User: Which surface of bacterial 50S ribosomal protein L30 does this minibinder cover?

Target: MANTKKKSAAKNAGASKKLKVTLTHSRYGRKPGHALCVKGLGLRRVRDAVVVEAQPAILGMINQVAYLVRVEEV

Starting binder: SPARQEAIDRLYDQIEILVDAFDENPDERFEQILRDADAAGISAEEVLRMMQTVANGLDAEERREFIRKLRAAIEAGGPNAEHYRRLLDLILAQ

Structure prediction before any mutation:
């Protein structure tokens, strides 16, 4: 089954999958740690999308900013 | 306050959309942003400084293009030309 929804996947150690992460809300006005997670994912502006490996550190950042992003398995 | 912060968050979402697509319908979206800000007790000057913040996050090419579009909107002389002039002044003073 394709993992097309973001989930609490910081512990997913089998991460050969690639995820498309889209910024759906502005990084501005957010807590500094959350803005840093958005930046660490490579997202700058609303509607920016990146393709990332579903590795633990990346999943941790995604989990931190789950309310700002949409995640799709690719 | 949580309510004010949520309004600020929503305004930033709207502002980023406006800045990204400025030449499509800037006056209508800008005016809606001002109405939403006013309803939350956020002044027009505060909105312009939030727009400055967003513009400062653009890369150099993106910012030059936004400034070009802003100058065009000022030159067009529409109902918000003075606000756009103020925003341009804020951006260029940085």
């Amino acid at each position: 089954m394709a993992n097309t929804k973001k989930k609490s996947a910081a512990k997913n150690a089998g991460a050969s999958k690639k995820l498309k992460v889209t910024l759906t809300h502005s990084r501005y006005g957010r807590k500094p740690g959350h803005a840093l997670c958005v930046k660490g994912l490579g997202l700058r502006r609303v509607r920016d999308a990146v393709v990332v490996e579903a590795q633990p550190a990346i999943l941790g950042m995604i989990n931190q900013v789950a309310y700002l992003v949409r995640v799709e398995e690719v | 306050s949580p309510a004010r912060q949520e309004a600020i968050d929503r305004l930033y979402d709207q502002i980023e959309i406006l800045v990204d697509a400025f030449d499509e319908n800037p006056d209508e979206r800008f005016e809606q942003i001002l109405r939403d800000a006013d309803a939350a007790g956020i002044s027009a000057e505060e909105v312009l400084r939030m727009m400055q913040t967003v513009a400062n996050g653009l890369d150099a090419e993106e910012r030059r293009e936004f400034i070009r579009k802003l100058r065009a909107a000022i030159e067009a002389g529409g109902p918000n030309a003075e606000h756009y002039r103020r925003l341009l002044d804020l951006i260029l003073a940085q």

Expert: It covers a mostly basic patch formed by the target's loops at H25 to R30 and R44 to V46. The binder's first helix lies along it, with further contacts from the third and fourth helices and the loop between them. All structures and binding effects here are computed, not measured, and may be mistaken.

User: Y12, in the binder's first helix, rests against target Y28 and G29. Does Y12T weaken or strengthen binding?

Expert: It weakens predicted binding, and the candidate has no reliable placement on the target. Threonine is probably too small to replace the ring's broad contact.

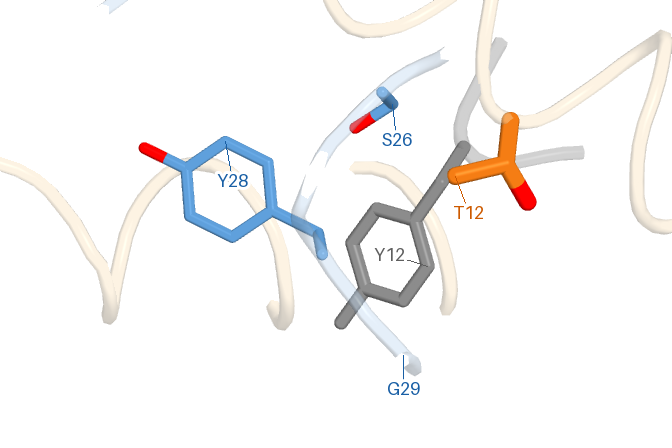
Y12T near target Y28 and G29, with the old side chain gray, the new one orange and target residues blue. Dashes in these pictures mark polar contacts in a single prediction; the description keeps to bonds found in a majority of the models.

User: Binder E16 hydrogen-bonds to target S26 and touches Y28 and V46, while E62, in the fourth helix, forms salt bridges with R44 and R45. What is your verdict on E16F with E62Q?

Expert: A hindrance, as modelled, with no clear binding position. Both mutations remove negative charge facing a basic surface, and either could be responsible.

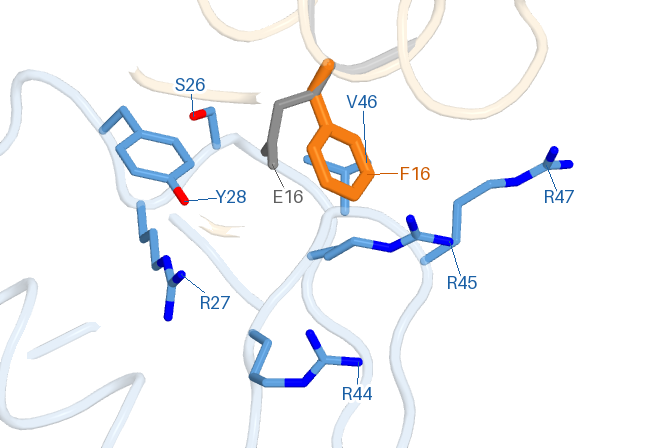
E16F near target S26, Y28 and V46, overlaid on the earlier pose.

User: Does E16K with V54A reduce the binder's hold? V54, in the third helix, leans on target Y28.

Expert: Yes, the predicted hold is reduced and the docking becomes uncertain. Lysine may be repelled by the target's arginines, and alanine offers Y28 less surface, but their effects can't be separated.

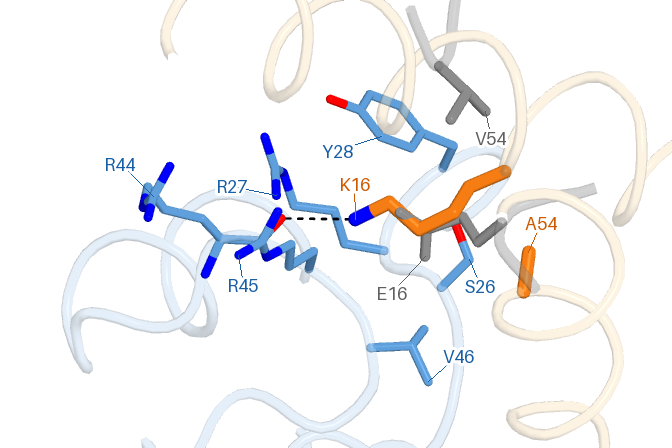
E16K and V54A near target S26, Y28 and V46.

User: Does E62K alone, at those salt bridges to target R44 and R45, outperform the starting design?

Expert: No, it is predicted to underperform, without a settled pose. Reversing the charge likely turns attraction into repulsion.

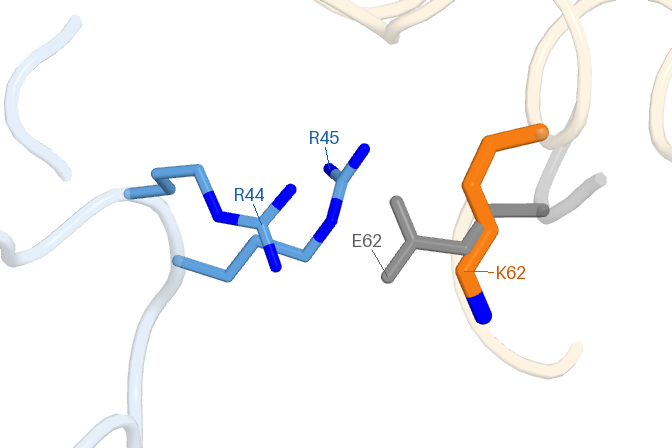
E62K beside target R44 and R45.

User: G57, in the binder's third helix, only grazes target R27, Y28 and R44. Does G57M improve binding?

Expert: No, computed binding is worse, and no dependable arrangement emerges. There may be too little room for methionine.

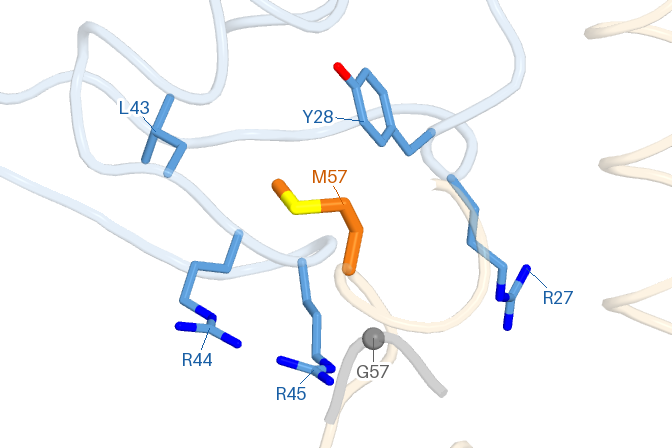
G57M near target R27, Y28 and R44.

User: Binder loop residue L58 lies against target R45. Does L58F weaken or strengthen binding?

Expert: Neither; predicted binding is about steady. Phenylalanine only brushes R44 and R45, suggesting that close packing here matters little. The starting sequence remains the best design so far.

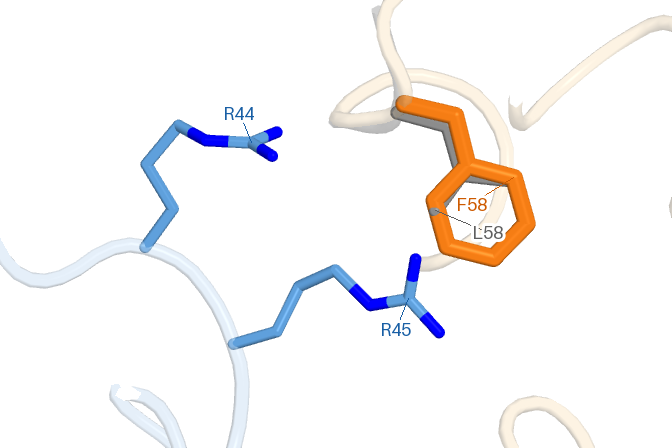
L58F beside target R44 and R45.

User: I17, in the binder's first helix, has no lasting contact with the target. Is I17Y a help or a hindrance?

Expert: A large predicted help, making this the best design so far. Tyrosine hydrogen-bonds to the backbone of target T24 and packs against T24, V46 and R47. Its ring probably spans a gap that isoleucine cannot, delivering a hydroxyl to the backbone.

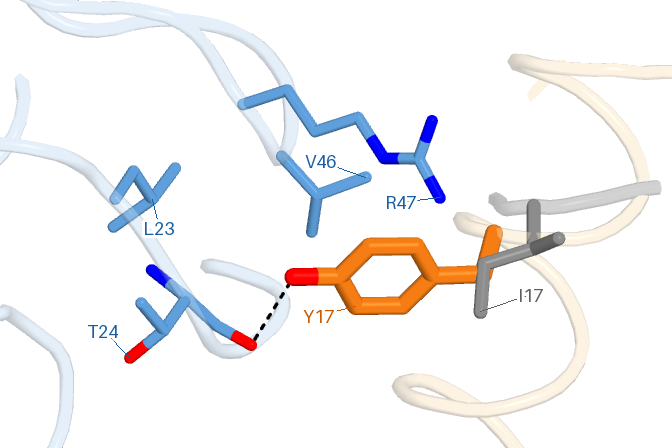
I17Y near target T24, V46 and R47.

User: With Y17 in place, does E62N, at the acid paired with target R44 and R45, loosen the hold?

Expert: Yes, the modelled hold is far weaker, with no trustworthy pose. Asparagine is neutral and shorter, so losing the salt bridges seems costly even without lysine's repulsion.

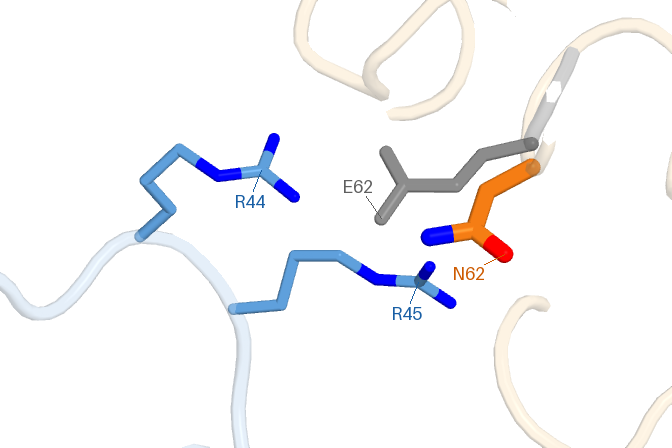
E62N beside target R44 and R45, overlaid on the earlier pose.

User: Does Y17H, replacing the ring that meets target T24, V46 and R47, beat the best design so far?

Expert: No, it falls far behind in the predictions. Histidine keeps only the V46 contact, apparently lacking the reach for T24 and R47.

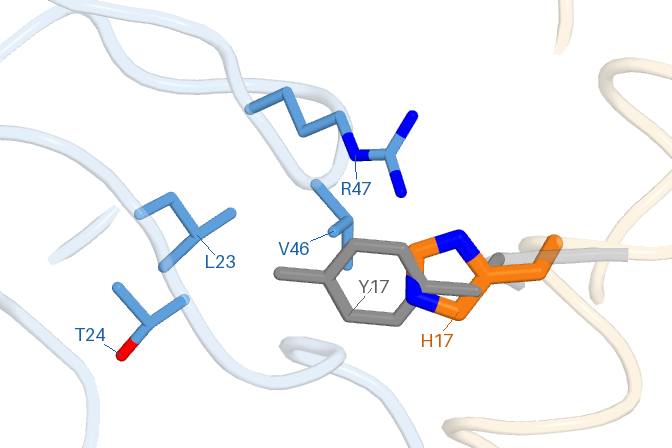
Y17H near target T24, V46 and R47.

User: Does Y17Q, at that same spot, make it bind better?

Expert: No, expected binding drops sharply, and its position on the target is unclear. Glutamine can hydrogen-bond, but presumably can't substitute for a large, rigid ring.

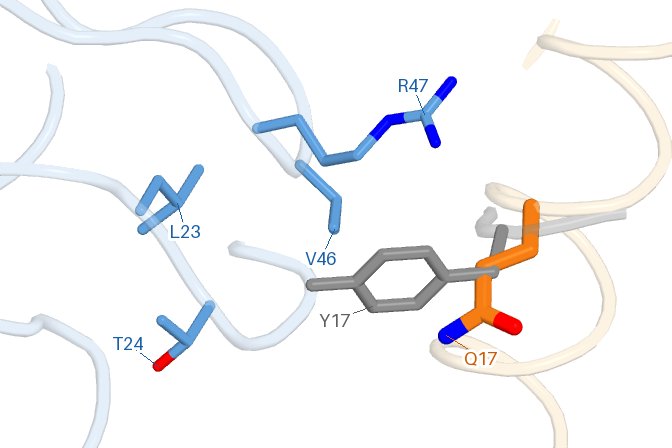
Y17Q near target T24, V46 and R47.

User: Binder E16 now also touches target R45 and hydrogen-bonds to the V46 backbone, while V54 still meets Y28. Does E16R with V54Y weaken or strengthen binding?

Expert: It greatly weakens predicted binding, leaving the complex poorly defined. Arginine adds positive charge near R45 and tyrosine may crowd Y28; either could explain it.

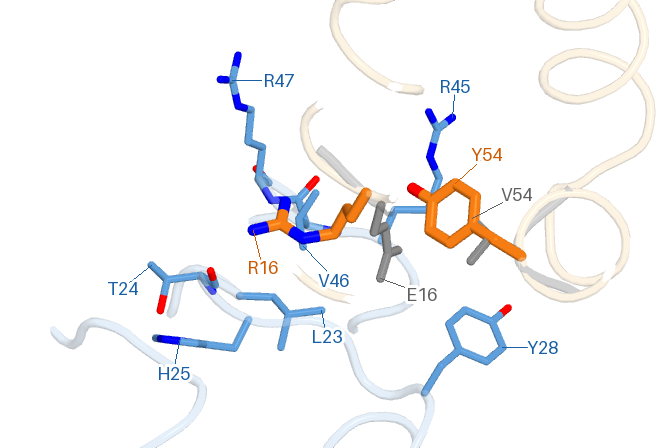
E16R and V54Y near target Y28, R45 and V46, overlaid on the earlier pose.

User: What is your verdict on E16A alone, at the glutamate bonded to target S26 and V46?

Expert: A major hindrance in the model, with no convincing placement. This isolates position 16, and suggests that its hydrogen bonds, charge or both matter, since alanine supplies neither.

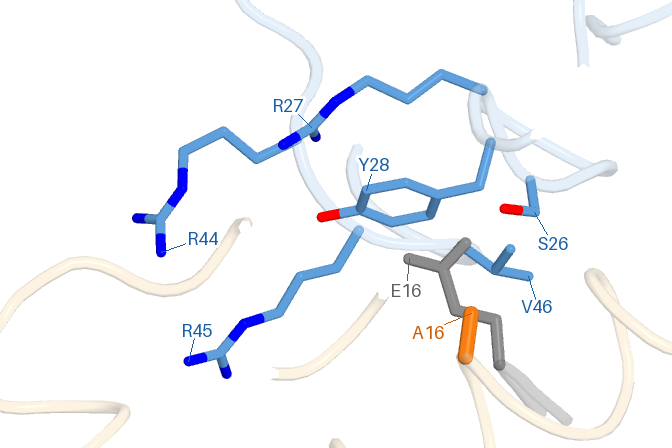
E16A near target S26, R45 and V46.

User: Binder Q5, in the first helix, now just skims target G29. Does Q5L with E16L, at the S26 contact, reduce the hold?

Expert: Yes, the predicted hold is much reduced, and the pose is doubtful. Leucine offers bulk but can't make E16's hydrogen bonds, which may be explanation enough. Q5L's share is unknown.

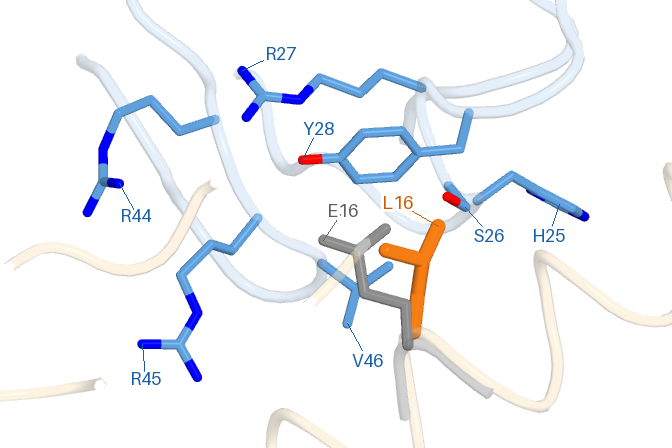
E16L near target S26, R45 and V46, overlaid on the earlier pose.

User: D9, in the binder's first helix, packs against target R30 and forms a salt bridge with it. Does D9G outperform the best design so far?

Expert: Yes, it is predicted to outperform, so G9 joins Y17. Glycine makes only glancing contact with G29 and R30, and the contacts don't explain the gain. Binder D13 also pairs with R30, which may make D9 dispensable.

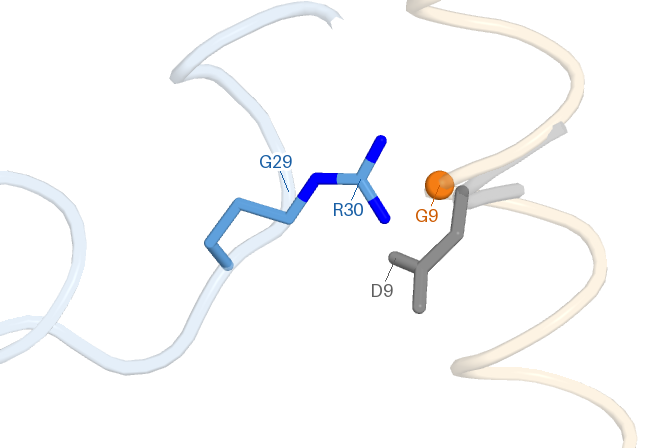
D9G beside target G29 and R30.

User: On that background, does Y12R, at the ring lying on target Y28 and G29, improve binding?

Expert: No, computed binding is far worse, with no stable placement evident. Like threonine, arginine lacks the aromatic ring this spot seems to favor, and it brings positive charge to a basic patch.

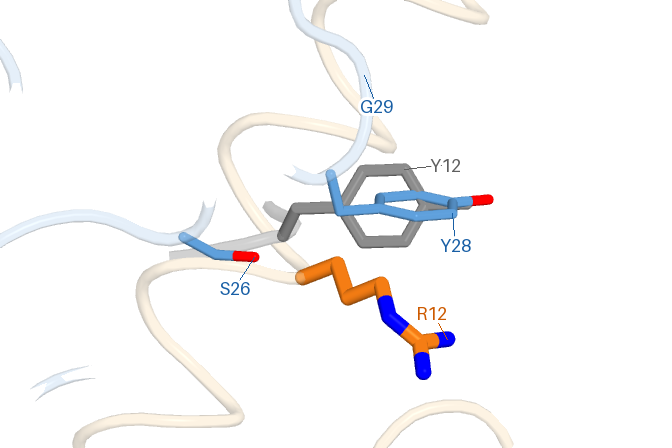
Y12R near target Y28 and G29.

User: Binder I8, in the first helix, hardly reaches target G29, and E16 still bonds to S26 and V46. Does I8Y with E16Q weaken or strengthen binding?

Expert: It weakens predicted binding substantially, and the docking is unresolved. Glutamine keeps glutamate's shape without its charge, hinting that charge matters, though the bulkier Y8 could also be responsible.

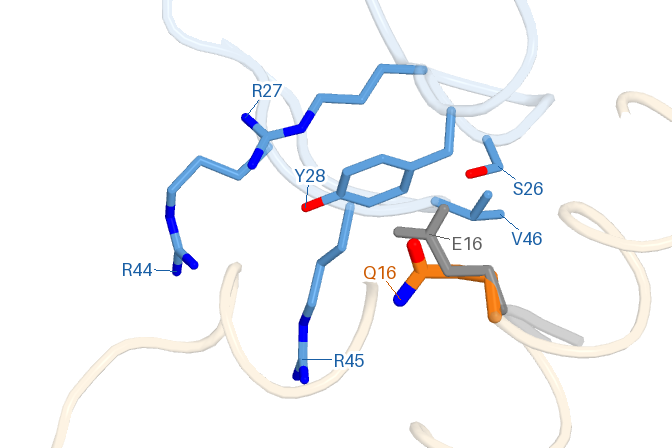
E16Q near target S26, R45 and V46.

User: Binder Y84, in the fifth helix, makes no consistent target contact. Is Y84F with E16D, at that same bonded glutamate, a help or a hindrance?

Expert: A predicted help, and both mutations are kept. D16 retains the S26 hydrogen bond and packs against S26 and V46, but loses the R45 contact and the V46 backbone bond. Binder D20 gains contact with V46, Q5 loses a hydrogen bond to the G29 backbone, and F84 stays off the interface. A shorter acid may fit better, but neither mutation can be credited alone.

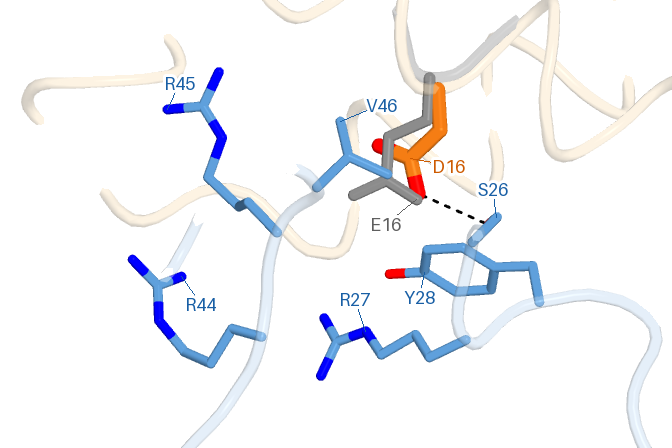
E16D near target S26, R45 and V46.

User: Which design is best overall?

Expert: That last candidate, carrying D9G, E16D, I17Y and Y84F. It is predicted to bind far better than the start, with a confidently modelled interface.

Final binder: SPARQEAIGRLYDQIDYLVDAFDENPDERFEQILRDADAAGISAEEVLRMMQTVANGLDAEERREFIRKLRAAIEAGGPNAEHFRRLLDLILAQ

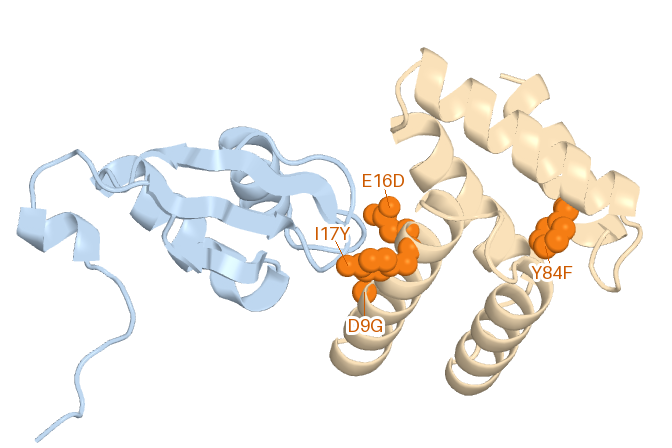
The final complex, with the target pale blue, the binder pale orange and side chains that differ from the start as orange spheres.

User: So what does this target want from a binder?

Expert: The predictions favor acids and aromatic rings along the first helix. Tyrosine at binder position 17 reaches target T24, V46 and R47, and tyrosine at 12 covers Y28 and G29. Position 16 suits an acid that hydrogen-bonds to S26, and 62 suits a glutamate pairing with R44 and R45.

Binder D13 pairs with target R30, D20 pairs with R45 and R47, and T53 and V54 pack against Y28, though no candidate tests these individually. Position 58 accepts leucine or phenylalanine, and 9 does better with glycine than aspartate, so not every salt bridge is worth keeping.

The predictions argue against replacing either interface tyrosine with a smaller or nonaromatic residue, putting a bulky side chain like methionine at 57, or placing neutral or positive residues at 16 or 62.